Nanobody substitutions against the ribonuclease VapC from Devosia

The surface that the binder covers on VapC is built mostly from helices, with the loops between them and the edge of one strand. It mixes a greasy patch of leucines, an isoleucine and alanines with a rim of acidic and basic side chains, and one loop offers a tyrosine next to a proline. VapC is the toxin half of a bacterial toxin-antitoxin pair. The binder is a nanobody of 117 residues. Everything below, poses and outcomes alike, is computed; nobody has measured binding here, and whether any of these designs binds is unknown.

The target, possibly one domain of the full protein: MIALDTNVLARLLVGDDEKQARAAQHLIAQHDSTDPIFVGREVIIELVWLLTARYEYPVDAVRAALDGLFMSANLAIEDEEMIKAAVYLAERTGADIADAIISAIAAQEGCAKIMTFDKDAAKRISGMELLA

The starting nanobody: QVQLQESGGGLVQPGGSLRLSCAASGFTVSDRGMRWYRQAPGEEREFVAFIYPGSDATNYADSVKGRFTISRDNGKNTLYLQMNSLKPEDTAVYFCVAQEDLIEWSWGQGTQVTVSS

Predicted complex (target, then binder):
Amino acid sequence: MIALDTNVLARLLVGDDEKQARAAQHLIAQHDSTDPIFVGREVIIELVWLLTARYEYPVDAVRAALDGLFMSANLAIEDEEMIKAAVYLAERTGADIADAIISAIAAQEGCAKIMTFDKDAAKRISGMELLA
Amino acid sequence: QVQLQESGGGLVQPGGSLRLSCAASGFTVSDRGMRWYRQAPGEEREFVAFIYPGSDATNYADSVKGRFTISRDNGKNTLYLQMNSLKPEDTAVYFCVAQEDLIEWSWGQGTQVTVSS
Repeated sequence: MIALDTNVLARLLVGDDEKQARAAQHLIAQHDSTDPIFVGREVIIELVWLLTARYEYPVDAVRAALDGLFMSANLAIEDEEMIKAAVYLAERTGADIADAIISAIAAQEGCAKIMTFDKDAAKRISGMELLA
Repeated sequence: QVQLQESGGGLVQPGGSLRLSCAASGFTVSDRGMRWYRQAPGEEREFVAFIYPGSDATNYADSVKGRFTISRDNGKNTLYLQMNSLKPEDTAVYFCVAQEDLIEWSWGQGTQVTVSS
């Protein structure tokens, strides 16, 4: 089983380099649900940040891009159901998608709370608490 | 089956405007990521613009930002590229592209745009 890093997924989703997008498409097409390509949850978090910060995607476009990954039988996304739930929670609450995923990971590990300096995250995500 | 038909290309003077159209059949344009690419003679295909599925969010190549606008009309099932302030370097064949899923793209036949005085 092979894995993808963030920049391969970004090329595929953004399509701003046709050669690299085509190479990514060709690689992914060589795999199916019996031999899927691994995508780590860390890669998903980095991808959300990259799309938001570098490419200035609005939140609904980031969500659509992630949904495209979730629908692919060619990818095995680490903790996919937990990540999907975190993305839906972010949509409902207006919270940052990456923060929602971080919170879900901490909850999965049994953490009582996450300390943050981010006032908005602490307001919108019940598991996050402001460190004053 | 997905089919894409481009139109609206032609000859235009520098500084002029054109609107390209891409009539789609076999799918709903709002359900897919839709793109424009272009290819100048002897060059590789170049990304121009993207409009995301289910939203009006867009992304542009740096070379066309502020001059080109991608849009769609869901009632006509048609993708558009409004091209303003055209330059000779915009001369290319322009392709409409539909993203069917993560890895499957469908390409139109292309429409020629020539910017020349």

On the target, the greasy patch includes L12, L13, I28, L69 and L75. The charged rim includes D16, E18, K19, R22, E56 and D60, and the tyrosine and proline are Y57 and P58. The starting nanobody has no pose that the modelling settles on with confidence, so its own contacts cannot be read. Each variant below is built on the incumbent, meaning the best design up to that point.

The first variant is N59D, in CDR2, which trades a neutral amide for an acid of nearly the same size. Note: N59D is expected to weaken the complex with the target. Neither the asparagine nor the aspartate has a reliable modelled position, so there are no contacts to explain the result. The added negative charge is the only large chemical difference, but what it meets on the target is unclear. The starting design remains the incumbent.

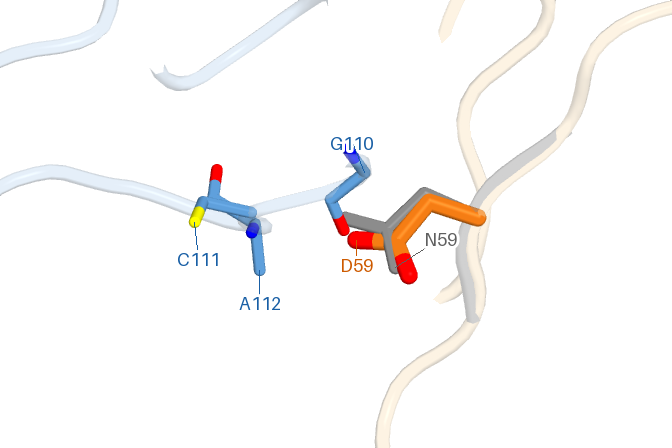
N59D, with the old side chain in gray, the new one in orange and target residues G110, C111 and A112 in blue; the old binder is laid onto the new pose. Only one of the repeated predictions is pictured each time, with dashes for its possible hydrogen bonds; the text counts only contacts that most of the models share.

Next comes Y52I, also in CDR2, which replaces a large aromatic ring carrying a hydroxyl with a smaller, purely aliphatic side chain. Due to Y52I, the interaction is undermined, according to the prediction. Again the pose is uncertain both before and after, so the contacts offer no explanation. Isoleucine gives up both the ring and the hydrogen-bonding group, and either loss might matter. The substitution is dropped and the incumbent is unchanged.

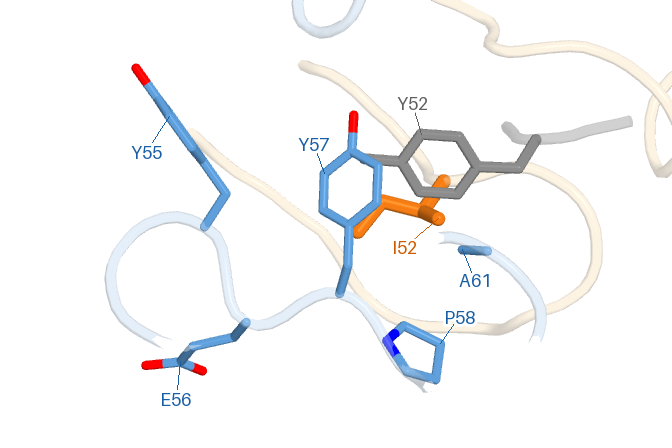
Y52I, shown with target residues Y55, E56, Y57, P58 and A61.

S55T is a small substitution in CDR2: threonine keeps the hydroxyl of serine and adds a methyl group. The way I see it, S55T is a predicted gain for binding. The serine has no dependable pose to compare with, while T55 is modelled at the edge of the interface, making slight contact with the target's D60 and A64. The extra methyl perhaps gives a little more surface to touch there, though contacts this light are thin evidence. S55T is carried forward in the new incumbent.

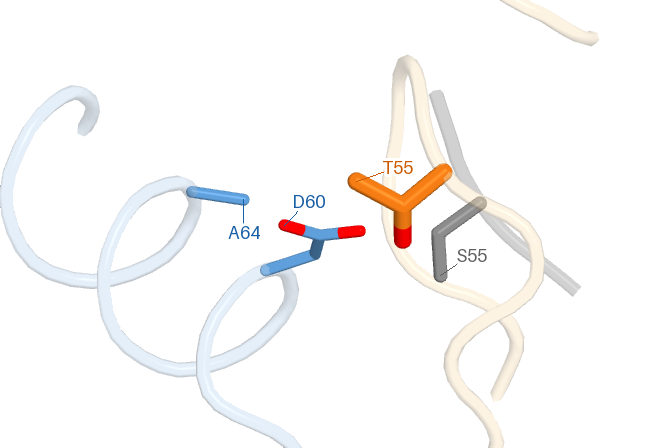
S55T, shown with target residues D60 and A64.

L102M moves to CDR3 and exchanges a branched aliphatic side chain for a longer, unbranched one containing sulfur. For this binder, L102M hinders binding, and by a wide margin in the prediction. In the incumbent, L102 lies against L12, L69, S72 and L75 of the target, a largely greasy setting that suits leucine. With methionine, the modelled pose is no longer reliable. Both side chains are hydrophobic, so the inference is that the shape of leucine matters here, as well as its greasiness. The incumbent keeps L102.

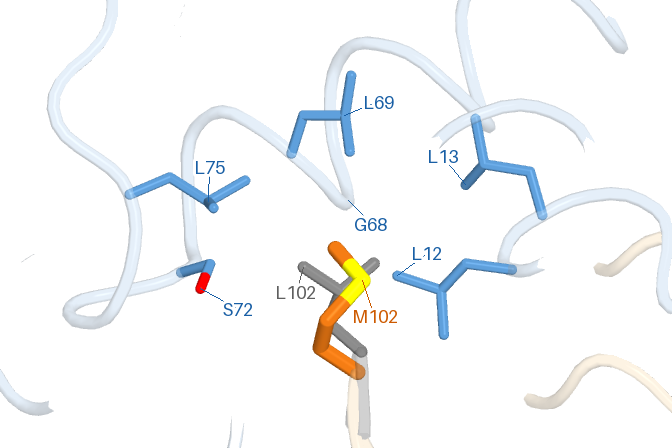
L102M, shown with target residues L12, L13, G68, L69, S72 and L75.

A57F, in CDR2, puts a large aromatic ring where there was a single methyl group. Note: A57F is expected to strengthen the complex with the target. A57 touches P58 and A61 of the target; F57 keeps both and also reaches E56 and Y57. Elsewhere, the binder's N59 lets go of Y57. A likely reason for the gain is the larger nonpolar surface, with an aromatic ring now next to a tyrosine and a proline. The incumbent now carries S55T and A57F.

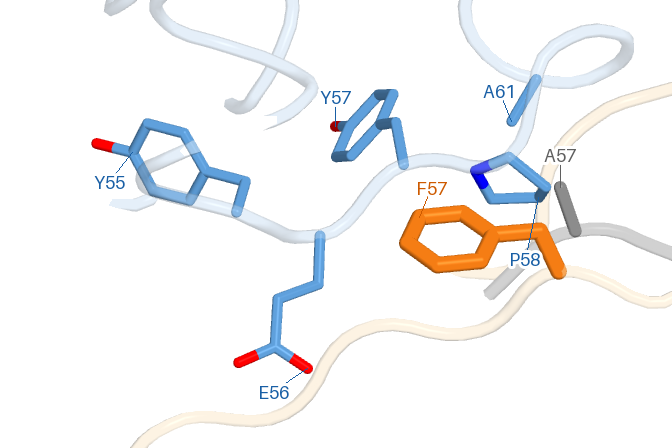
A57F, shown with target residues Y55, E56, Y57, P58 and A61.

E104G, in CDR3, removes a charged side chain entirely. Due to E104G, the interaction is undermined in the prediction. Position 104 has no lasting contact with the target before or after, so the contacts do not account for the loss. Glycine lets the backbone move more freely, and a looser CDR3 is one possible cause, but nothing in the modelled interface confirms it. E104 stays in the incumbent.

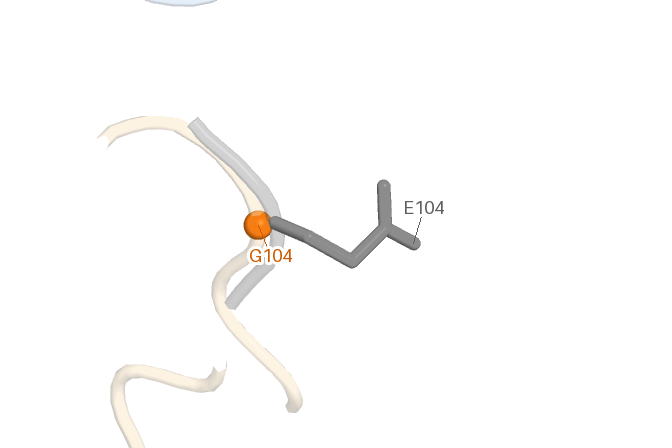
E104G, a position with no target residue close enough to be drawn.

G33P sits in CDR1 and swaps the most flexible residue for the most restricted one. The way I see it, G33P is a gain for binding, again only as predicted. Neither G33 nor P33 keeps a steady contact with the target, so any benefit must be indirect. Proline may help by holding the loop more firmly, but the contacts cannot show that. G33P joins S55T and A57F in the incumbent.

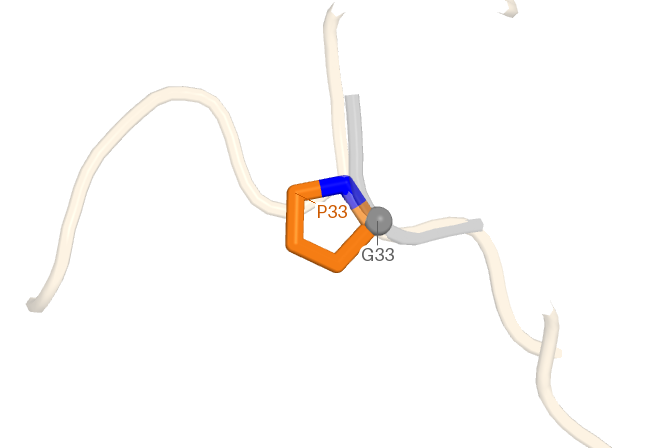
G33P, a position with no target residue close enough to be drawn.

F57A returns position 57 in CDR2 to alanine, now in a binder that also carries G33P. For this binder, F57A hinders binding, with a large predicted loss. F57 lies against E56, Y57, P58 and A61 of the target, whereas A57 keeps only a faint contact with P58. The binder's E44 does pick up a contact with the target's K19, but this evidently does not make up the difference. The simplest inference is that alanine is too small to cover this part of the surface. The incumbent retains F57.

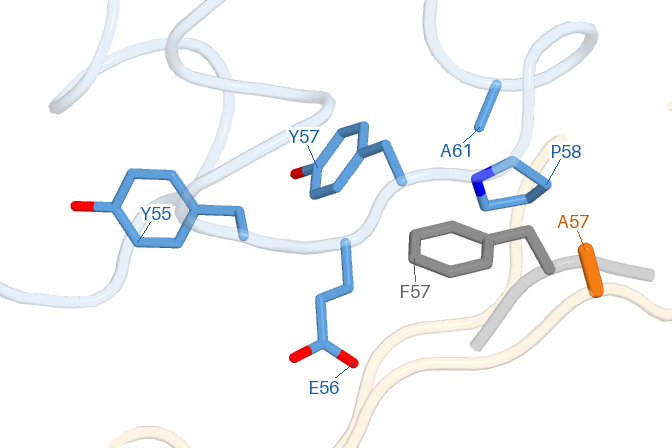
F57A, shown with target residues Y55, E56, Y57, P58 and A61.

I103Y, in CDR3, replaces a branched aliphatic side chain with a larger aromatic one that carries a hydroxyl. Note: I103Y is expected to weaken the complex with the target, and severely. Counting contacts would suggest otherwise: Y103 keeps those of I103 with Q25, I28 and A29 and adds N74, while the binder's Y52 gains a hydrogen bond to the backbone of A65. The contacts therefore do not explain the loss. Perhaps the bulkier ring can be accommodated only at a cost that a list of neighbors does not reveal. I103 remains in place.

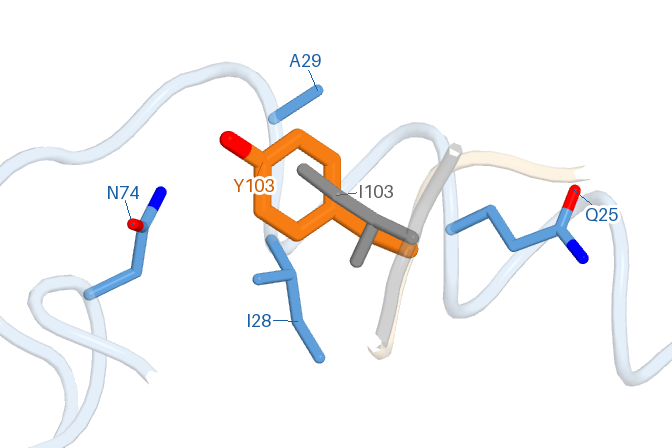
I103Y, shown with target residues Q25, I28, A29 and N74.

F57L revisits CDR2, keeping position 57 hydrophobic but giving up the aromatic ring. Due to F57L, the interaction is badly undermined, as modelled. The phenylalanine's contacts with E56, Y57, P58 and A61 have no dependable counterpart, because L57 has no settled pose. Leucine is greasy and far larger than alanine, so the inference is that hydrophobicity alone is not enough here and that the aromatic ring matters. The incumbent is unchanged.

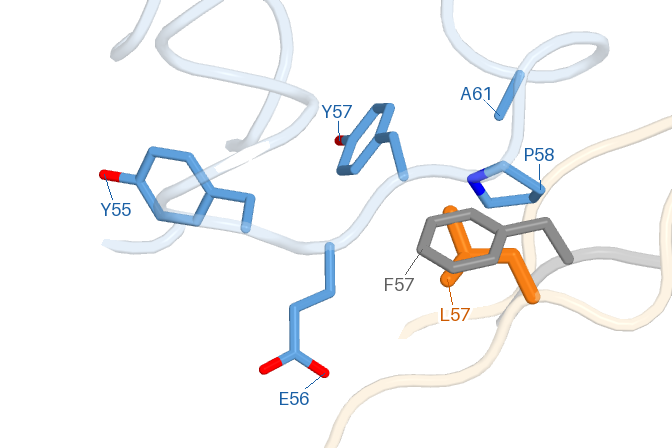
F57L, shown with target residues Y55, E56, Y57, P58 and A61.

L102M appears a second time, now in a binder that carries A57F and G33P as well as S55T. The way I see it, L102M is a heavy loss for binding, on the prediction. This time the methionine can be placed: it keeps L12 and L69 of the target, gives up L75 and gains G68. The binder's E44 also comes to touch K19. The new contacts do not compensate, which fits the idea that the longer, unbranched side chain fills this greasy site less well than leucine. L102 is kept.

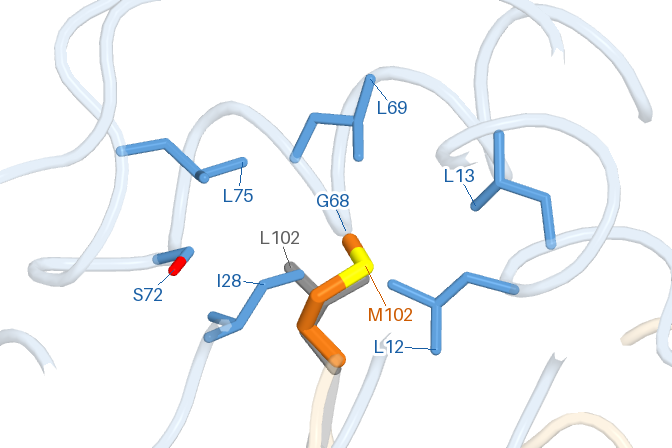
L102M in the later incumbent, shown with target residues L12, L13, I28, G68, L69, S72 and L75.

Y52F, in CDR2, removes just the hydroxyl from the tyrosine ring. For this binder, Y52F is predicted to be close to binding-neutral. That is notable, because Y52 hydrogen-bonds to the backbone of L13 and to Y57 of the target, and lies against Y57 and A65. F52 has neither hydrogen bond and rests on A61 instead. The inference is that those two bonds add little overall in this model. With no improvement to carry forward, the incumbent keeps Y52.

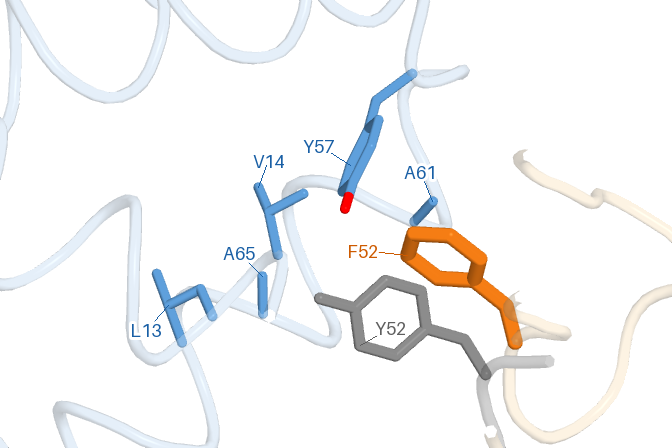
Y52F, shown with target residues L13, V14, Y57, A61 and A65.

I103R brings a long, positively charged side chain to the CDR3 position occupied by isoleucine. Note: I103R is expected to weaken the complex with the target by a large amount. I103 sits against Q25, I28 and A29, and the arginine has no reliable pose in its place. A full charge is costly to bury beside nonpolar side chains such as I28 and A29, which probably contributes. The incumbent stays with isoleucine.

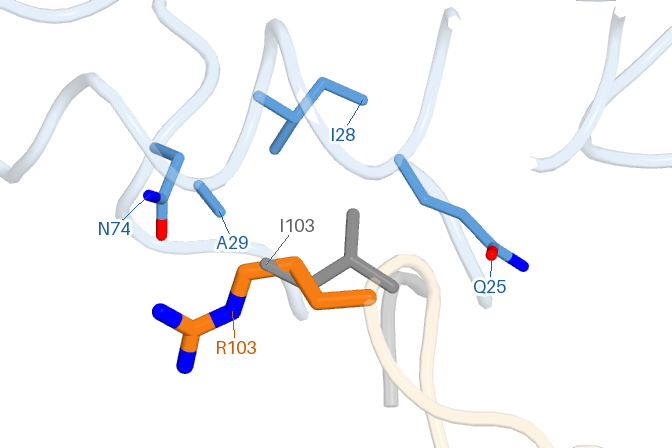
I103R, shown with target residues Q25, I28, A29 and N74.

Y52D, in CDR2, replaces the tyrosine with a short, negatively charged side chain. Due to Y52D, the interaction is reinforced, in the model's estimate. The tyrosine's hydrogen bonds to the L13 backbone and to Y57 are gone, as are its contacts with Y57 and A65; D52 simply rests on A61. Meanwhile the binder's Q99 gains a hydrogen bond to the backbone of L12, which may be part of the benefit. The contacts of D52 itself do not explain the gain. The incumbent now carries S55T, A57F, G33P and Y52D.

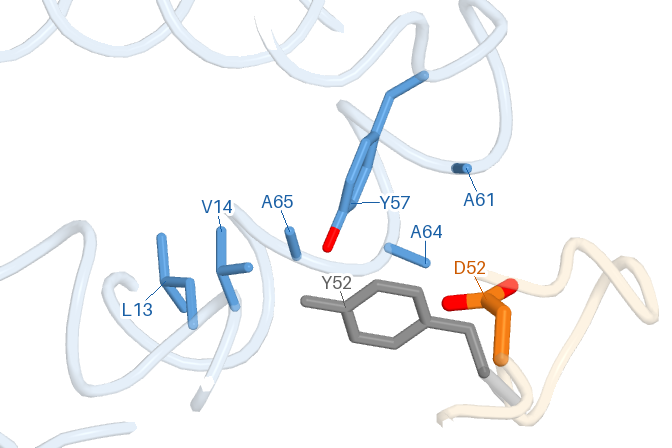
Y52D, shown with target residues L13, V14, Y57, A61, A64 and A65.

I103F, in CDR3, tests an aromatic ring without a hydroxyl in place of isoleucine. The way I see it, I103F is a large predicted loss for binding. F103 keeps Q25 and I28 but loses A29, and the surroundings shift. Y37 gains a hydrogen bond to the backbone of E18, E44 touches K19 and W105 touches G15. Against that, R45 leaves E18, Q99 loses its bond to the L12 backbone and L102 leaves L75. A plausible reading is that the larger ring disturbs its neighbors. I103 remains.

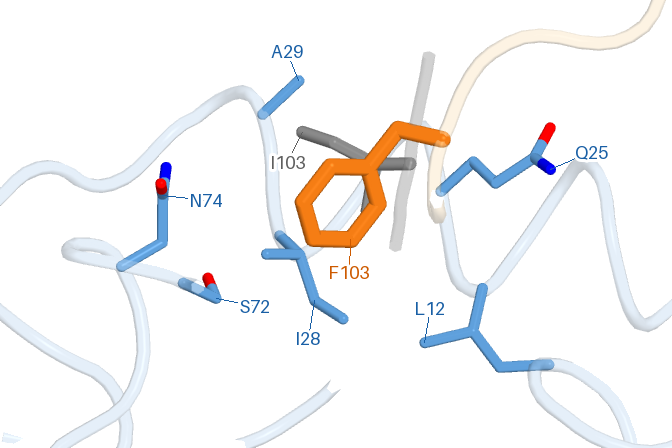
I103F, shown with target residues L12, Q25, I28, A29, S72 and N74.

L102K, in CDR3, replaces leucine with a long side chain ending in a positive charge. For this binder, L102K hinders binding, and the predicted loss is large. L102 lies against L12, L69 and L75 of the target, three leucines that offer nothing to balance a charge, and K102 has no settled pose. The mismatch between a charged group and a greasy patch is the likely reason. The incumbent keeps leucine.

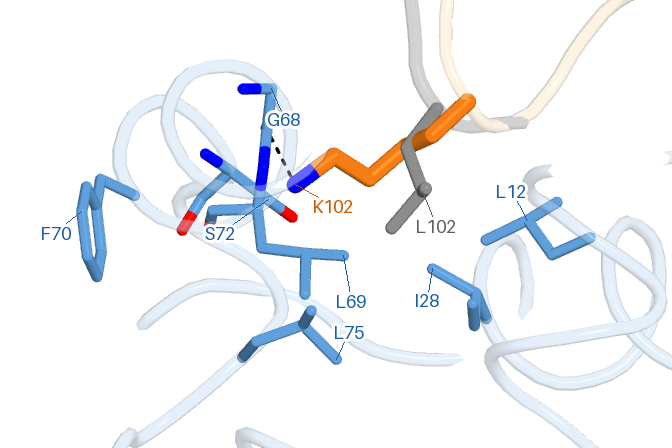
L102K, shown with target residues L12, I28, G68, L69, F70, S72 and L75.

The overall best is therefore the design that combines S55T, A57F, G33P and Y52D. It is predicted to be far better than the starting nanobody, and its interface is modelled with confidence.

The best design: QVQLQESGGGLVQPGGSLRLSCAASGFTVSDRPMRWYRQAPGEEREFVAFIDPGTDFTNYADSVKGRFTISRDNGKNTLYLQMNSLKPEDTAVYFCVAQEDLIEWSWGQGTQVTVSS

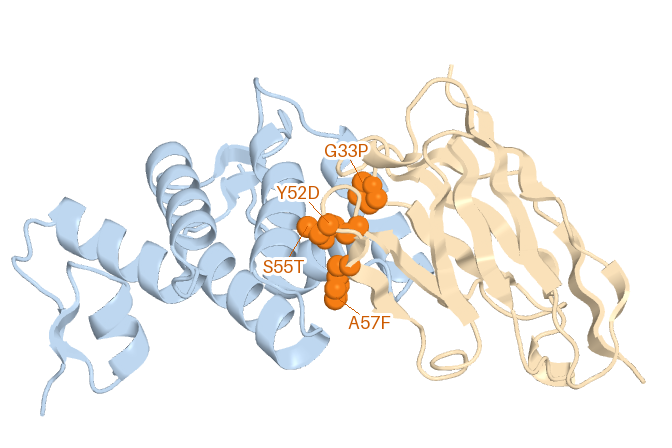
The whole complex of the best design, with the target in pale blue, the binder in pale orange and the side chains that differ from the start as orange spheres.

What this target wants from a binder, as far as the predictions go, is above all a good hydrophobic fit from CDR3. Position 102 faces L12, L69 and L75, and leucine is favored there; methionine fares far worse in two backgrounds, and lysine does too. Position 103 faces Q25, I28 and A29, and isoleucine is favored; tyrosine, phenylalanine and arginine all bring large predicted losses, so both added bulk and charge look unwise.

In CDR2, position 57 wants an aromatic ring against E56, Y57, P58 and A61. Phenylalanine beats both alanine and leucine, so neither a small side chain nor a merely greasy one seems sufficient. Position 52 is more tolerant: phenylalanine matches tyrosine and aspartate improves on it, while isoleucine does worse, though only in the starting design, where no pose is reliable. Threonine at 55 and proline at 33 are each favored in a single comparison, and the contacts say little about why. The predictions also advise against aspartate at 59 and glycine at 104, again without a clear structural reason.

The rest of the modelled interface is untested by substitution, so its importance is an inference. R35 hydrogen-bonds to the backbone of L13 and V14, Y37 to that of G15 and Q99 to that of L12, which suggests a place for polar side chains that can reach exposed backbone. R45 forms a salt bridge with E18, although the target's R22 is close by with a like charge. F47 rests on D16, W105 covers L12, A21 and Q25, and W107 lies against E18. The cautious course is to keep these residues, leave L102, I103 and F57 alone, and look for further gains at the more forgiving edge of CDR2.